# Fitting an antibody to a lactose-specific EIIA protein

The binder covers a mostly helical surface of the PTS system lactose-specific EIIA component from Enterococcus, where acidic side chains lie among alanines, leucines and a tyrosine.

Target: MMGFQIIGVAGDAFDYFFEGARLYLTDEKEAAEESIKAGQALLAQVHTLQTKLIQAEANEEEVPYSVIMSHAQDHLTIAISWGRYCELLLQGGNVHA

The binder is an antibody Fv with heavy (HC) and light (LC) chains, each numbered sequentially.

Starting design: VH: EVQLEQSGAELMKPGASVKISCKATGYTKKTYYMEWIKQRPGHSLEWIGEIFSQIQEAYYNEKVKGKVTFTADASSNTAYMQLSSLTSEDSAVYYCARTDPTHEYWGQGTTLTVSS VL: DIELTQSPATLSVTPGDSVSLSCRASQSVRKKVHWYQQKSHESPRLLIKYAKKLDSGIPSRFSGSGSGTDFTLSINSVETEDFGVYFCQQRDSKPKTFGGGTKLDIK

Predicted complex (target, then binder):
Amino acid sequence: MMGFQIIGVAGDAFDYFFEGARLYLTDEKEAAEESIKAGQALLAQVHTLQTKLIQAEANEEEVPYSVIMSHAQDHLTIAISWGRYCELLLQGGNVHA
Amino acid sequence: EVQLEQSGAELMKPGASVKISCKATGYTKKTYYMEWIKQRPGHSLEWIGEIFSQIQEAYYNEKVKGKVTFTADASSNTAYMQLSSLTSEDSAVYYCARTDPTHEYWGQGTTLTVSS
Amino acid sequence: DIELTQSPATLSVTPGDSVSLSCRASQSVRKKVHWYQQKSHESPRLLIKYAKKLDSGIPSRFSGSGSGTDFTLSINSVETEDFGVYFCQQRDSKPKTFGGGTKLDIK
């Protein structure tokens, strides 16, 4: 079911972003960048699924709603937010170069 | 501790195909990059490419385009590299390597010999 | 592709000597260079990550330095177990190319 797939991949993305932030804060910036890139790759996969849902709704197709799908969107939002936070961390480091 | 175990040595004829496996044991994330490296006798290491296991996204060095295919099976923690249309230039030791931001693990190597 | 040039190709030393191995990239790879040791008939062993971070379990006589295009692996007081071939690898862009190697031999 797509909802569980989204939860799993978004959760993995969040874990990579969280570890990336941790590495950055402990001055391991190259390892942090690698972790953040892995999170971004996972997030891109989930974004493809989300785009399909948006296209279906725009084309007036029936889009399934469920508690699991709503929960999956929450996980995705958390992962996206942490991804943006990690981008700020990397920009801050590069500004001081 | 993560350990990578590769399948055994292969003796093949030109034109055949071969599939080399790389199985991870120990604690490991299900979502990982597996990299593949070639080393011909007396030569340096050549990076062949990588696969992101869960999403099956692969990047191949242009030098191996059309010759190599990567797959990964998350349920068995095993990654595979298939080489097709073998020639003597494919004779080498092939390594798998799993990388995360702070750790890197290498397999023991698989020797491929292609003889006419 | 980013080319890595290692020099010298072979370096002969006596145990106890200190040595430096050079790796030059054809364009900036920032600090994304790893160093490996390979002994005969073995898989490569990671020594240094990201130009200067020692991998777990690697003796402190190994050190790395550099950024951009010029990188150095240093071994302070070479031991007999250190003889073998040393490779650098850039990980800044794909393909993640390796250098040609430096062979460290006993004099």

All structures and binding outcomes here are computed predictions, not measurements. Each mutant is built from and compared with the current lead, initially the starting design.

## Mutant 1

Problem: Is HC T31D with LC K53Y predicted to be the better binder?

Solution: No, it is predicted to be far worse. HC T31 hydrogen-bonds to target D12 and Y16, while LC K53 forms a salt bridge with target E28. The mutant cannot be placed reliably. Repulsion between the new aspartate and target D12 is plausible, but neither substitution is tested alone.

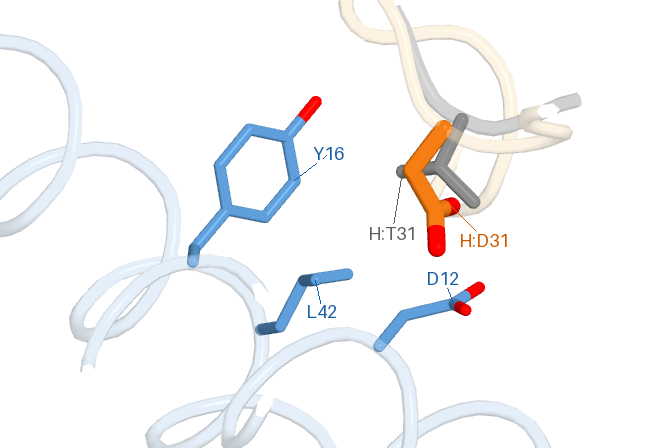
HC T31D near target D12, Y16 and L42, with the old side chain gray, the new one orange and target residues blue. In every panel, a dashed line is a polar contact in that particular model; some don't hold up in repeat predictions, and the text doesn't count them.

## Mutant 2

Problem: Does HC K29R with LC K32F show enhanced predicted affinity?

Solution: Yes, predicted affinity is enhanced, and this becomes the current lead. HC R29 rests against target Y16, which the lysine only grazed. LC K32 paired with target E33 but sat near the positive target K37. Phenylalanine instead lies against target E30 and E34, and LC Y50 gains a hydrogen bond to that same E34. Better packing and less repulsion may both contribute.

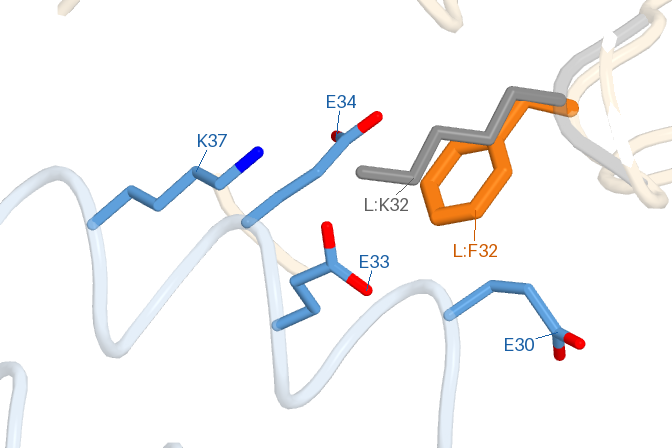
LC K32F beside target E30, E33, E34 and K37.

## Mutant 3

Problem: Is HC K30R/T31A expected to outperform the current lead at binding?

Solution: Yes, it is expected to outperform, and both substitutions are kept. HC R30 forms a salt bridge with target D12, which the lysine scarcely reached. HC A31 gives up threonine's side-chain hydrogen bond to target Y16, keeps the backbone one, and fits against target D12 and L42. Arginine's reach and alanine's compactness may suit this patch.

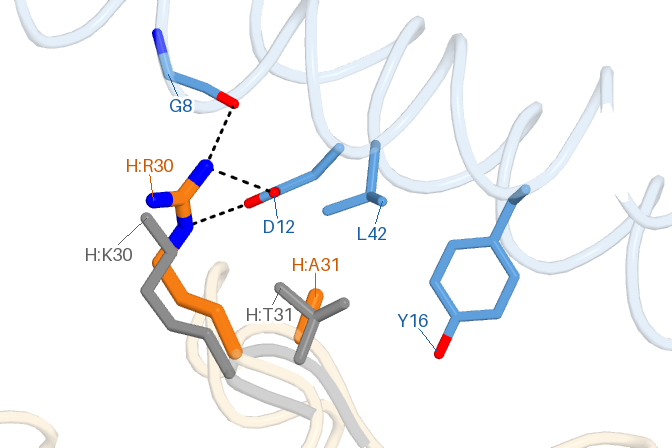
HC K30R/T31A with target G8, D12, Y16 and L42.

## Mutant 4

Problem: Should HC Y32L/Y33W/Q54E/T102V go into affinity maturation?

Solution: No, the set is predicted to undermine binding. HC Q54 hydrogen-bonds to target D12 and touches target V9 and L42. Glutamate keeps only the valine contact and brings a negative charge near the aspartate, a likely cost. HC I55 also loses contact with target A41. HC positions 32 and 33 contribute little before or after, and HC 102 still meets target L23.

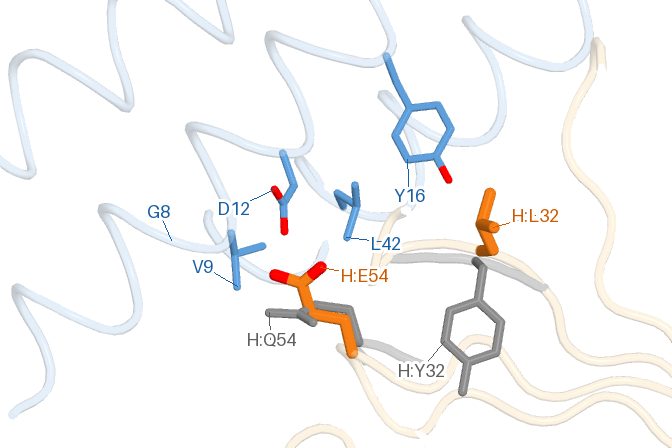
HC Y32L/Q54E with target V9, D12, Y16 and L42.

## Mutant 5

Problem: What is the expected binding outcome of HC H103E/E104Q?

Solution: Binding is predicted to be comparable, so the current lead stays. Neither position holds a lasting target contact before or after. Elsewhere, HC R29 gains a salt bridge with target E19 and HC R30 settles against target D12, without evident benefit.

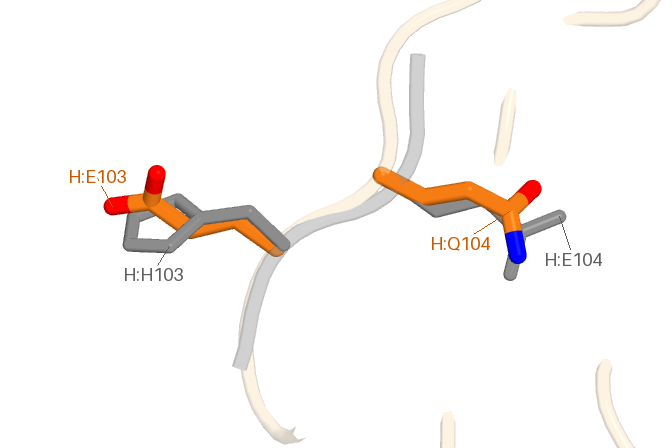
HC H103E/E104Q, with no target residue close enough to draw.

## Mutant 6

Problem: Would HC F52R with LC Y50L outcompete the current lead?

Solution: No, it is predicted to lose by a wide margin. HC F52 nestles among target Y16, A38, A41 and L42, while LC Y50 covers target E30, A31 and E34. No dependable bound arrangement emerges for the mutant. Putting a charge in the hydrophobic patch could be costly, as could losing the tyrosine's ring and hydrogen bond.

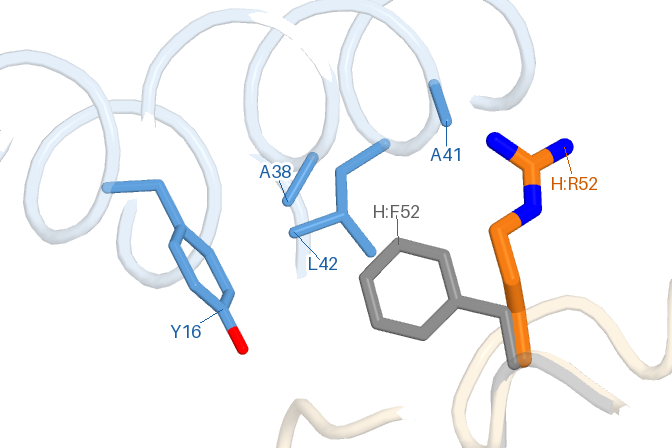
HC F52R laid onto the earlier design's pose, with target Y16, A38, A41 and L42.

## Mutant 7

Problem: Is HC R29Q/D100I/P101T with LC R30H predicted to bind better?

Solution: No, it is predicted to bind far worse. In the current lead, HC P101 sits against target Y16, A31 and S35. HC R29 also meets that tyrosine, HC D100 skims it, and LC R30 pairs with target E33. The mutant's placement is uncertain, so lost proline rigidity or a lost salt bridge are only possible causes.

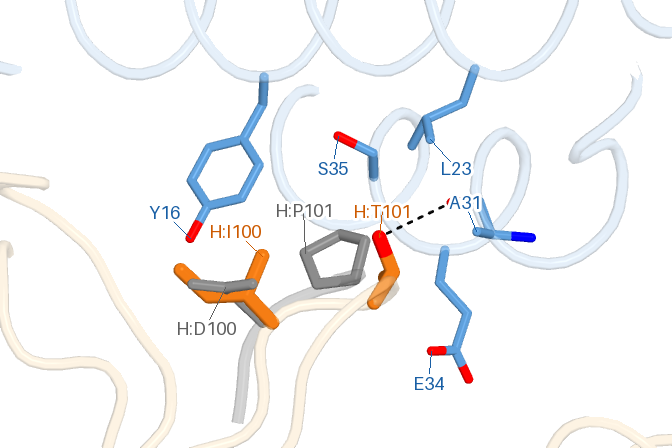
HC D100I/P101T with target Y16, L23, A31, E34 and S35.

## Mutant 8

Problem: Does HC A31D with LC Y50R enhance modelled affinity?

Solution: No, modelled affinity is greatly diminished. The substitutions replace an alanine lying against target D12 and L42 and a tyrosine hydrogen-bonded to target E34. The new contacts cannot be trusted, but as in mutant 1, aspartate may repel target D12. Losing the LC ring may also matter.

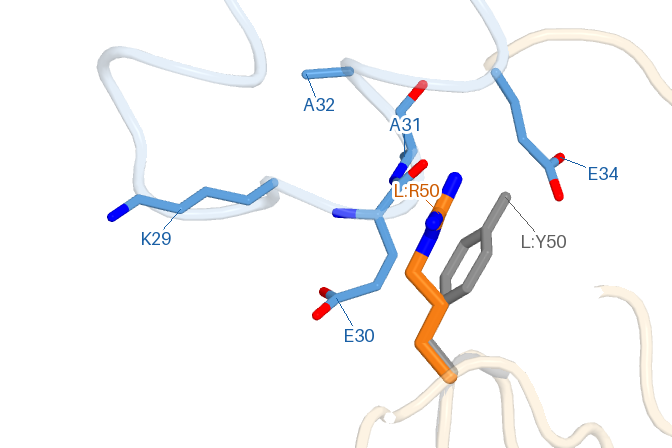
LC Y50R laid onto the earlier design's pose, with target E30, A31 and E34.

## Mutant 9

Problem: Does HC I55L/D100N with LC Y50H/K53T outperform the current lead?

Solution: No, they are predicted to perform alike, and nothing is adopted. LC H50 reproduces tyrosine's contacts, including the hydrogen bond to target E34, suggesting that another polar ring can serve. HC L55 keeps target A41 and Q45 and adds L42. HC N100 loses a faint contact with target Y16, and LC T53 drops the salt bridge to target E28.

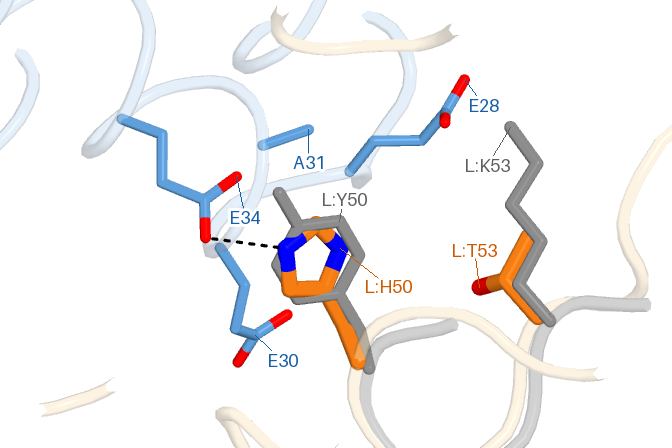
LC Y50H/K53T with target E28, E30, A31 and E34.

## Mutant 10

Problem: Should HC Q54V/E57Q/D100L with LC K52N go into affinity maturation?

Solution: Yes, the set is predicted to boost binding and becomes the current lead. The contacts do not readily explain why. HC V54 loses glutamine's hydrogen bond to target D12, and the other substituted positions still make little or no contact. HC R30 gains contact with target G8, but LC K53 loses its salt bridge. Removing two negative charges may help against this acidic surface.

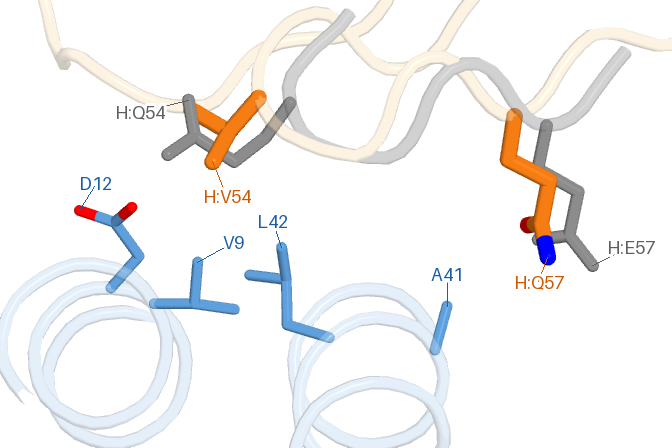
HC Q54V/E57Q with target V9, D12, A41 and L42.

## Mutant 11

Problem: What binding outcome is expected for HC Q56R/H103E?

Solution: Expected binding is comparable, and neither substitution is kept. Neither the old nor the new side chains engage the target steadily, so the added charges probably matter little.

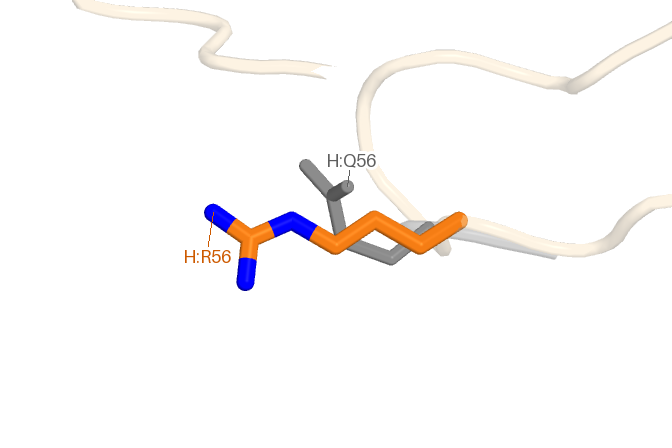
HC Q56R, with no target residue within drawing range.

## Mutant 12

Problem: Would HC Q56R/E104Q outcompete the current lead?

Solution: Plausibly not: they are predicted to be evenly matched, so the current lead stands. Both positions remain without stable target contacts. Making the binder more positive is apparently not enough by itself.

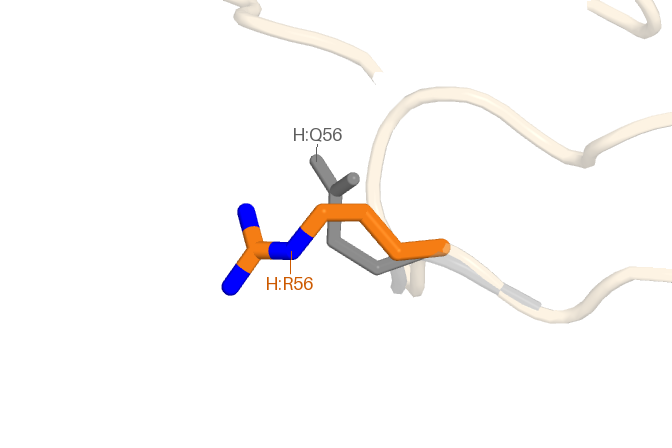
HC Q56R, with no target residue near enough to show.

## Mutant 13

Problem: Is HC R30V/F52S/V54T with LC F32H predicted to be the better binder?

Solution: No, it is predicted to be much worse. HC V30 loses the salt bridge to target D12, HC S52 abandons phenylalanine's hydrophobic patch, and HC A31 parts from target L42. HC 54 stays marginal. LC H32 keeps target E30 and hydrogen-bonds to E33 but loses E34. The losses at HC 30 and 52 seem the likeliest causes, though neither is isolated.

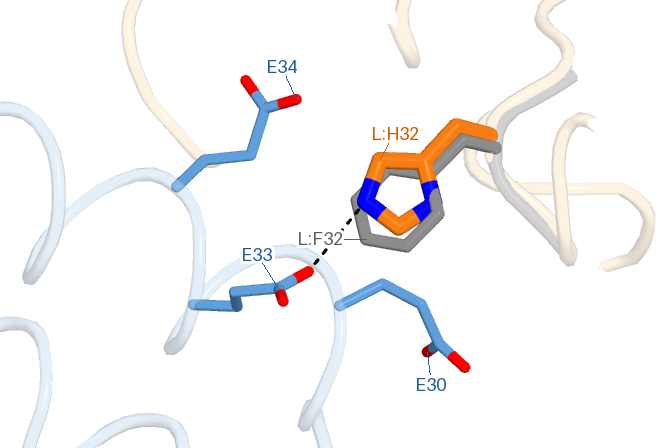
LC F32H with target E30, E33 and E34.

## Mutant 14

Problem: Does HC H103E/E104Q enhance predicted affinity in the current lead?

Solution: No, predicted affinity is comparable, and the pair is left out. As in mutant 5, neither position makes a persistent target contact with either side chain.

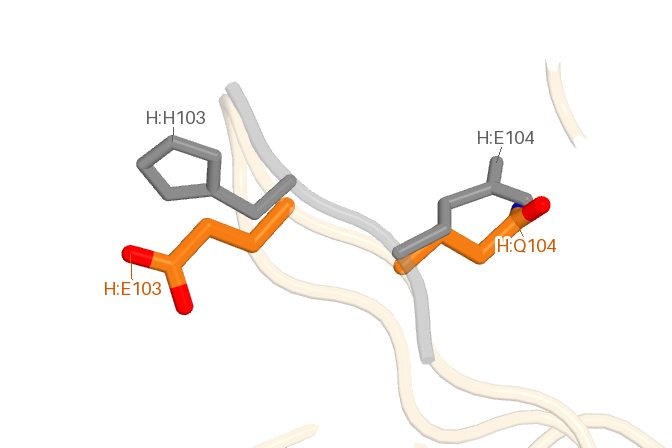
HC H103E/E104Q, with no target residue close enough to appear.

## Mutant 15

Problem: Does HC S53M/H103E outperform the current lead at binding?

Solution: No, their computed binding is alike, and the current lead is retained. Neither position grips the target before or after. HC L100 gains fuller contact with target Y16, to no clear advantage.

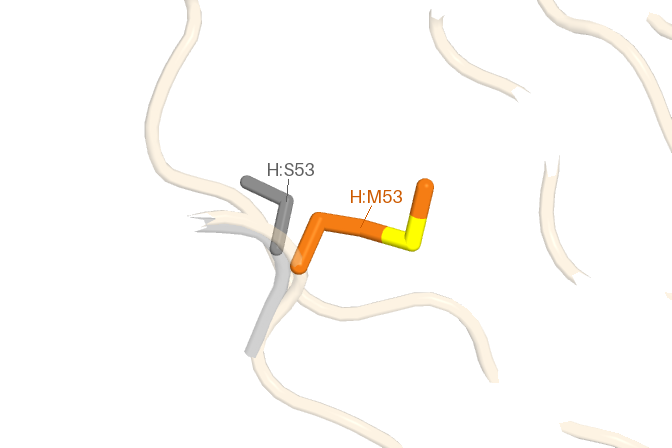
HC S53M, with no target residue near enough to draw.

## The resulting design

Mutant 10 is the best overall, carrying HC K29R/K30R/T31A/Q54V/E57Q/D100L and LC K32F/K52N. It is predicted to bind far better than the starting design, with moderate confidence in the modelled interface.

Final design: VH: EVQLEQSGAELMKPGASVKISCKATGYTRRAYYMEWIKQRPGHSLEWIGEIFSVIQQAYYNEKVKGKVTFTADASSNTAYMQLSSLTSEDSAVYYCARTLPTHEYWGQGTTLTVSS VL: DIELTQSPATLSVTPGDSVSLSCRASQSVRKFVHWYQQKSHESPRLLIKYANKLDSGIPSRFSGSGSGTDFTLSINSVETEDFGVYFCQQRDSKPKTFGGGTKLDIK

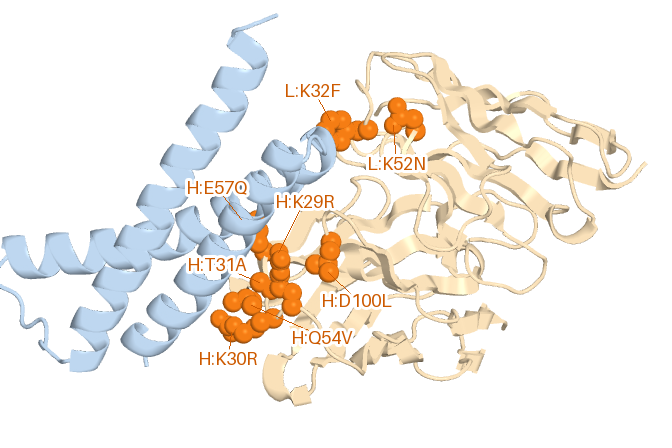
The final complex, with the target pale blue, the binder pale orange and side chains that differ from the start as orange spheres.

## What this target wants

Because substitutions always come in groups, preferences at single positions are inferences. The predictions favor hydrophobic cover around target Y16 and L42, supplied by aromatic HC F52, compact HC P101 and an aliphatic residue at HC 55. They also favor arginine at HC 29 against target Y16, arginine at HC 30 paired with target D12, and a small, neutral residue at HC 31.

Over target E30 and E34, the predictions favor rings: phenylalanine at LC 32 and a hydrogen-bonding tyrosine or histidine at LC 50. LC R30 supplies a salt bridge to target E33, whereas the one to target E28 appears dispensable.

The substitutions tried at HC 53, 56, 103 and 104 offer little. The predictions argue against acids at HC 31 or 54 near target D12, against charged or small polar replacements for HC F52, and, more tentatively, against disturbing HC P101.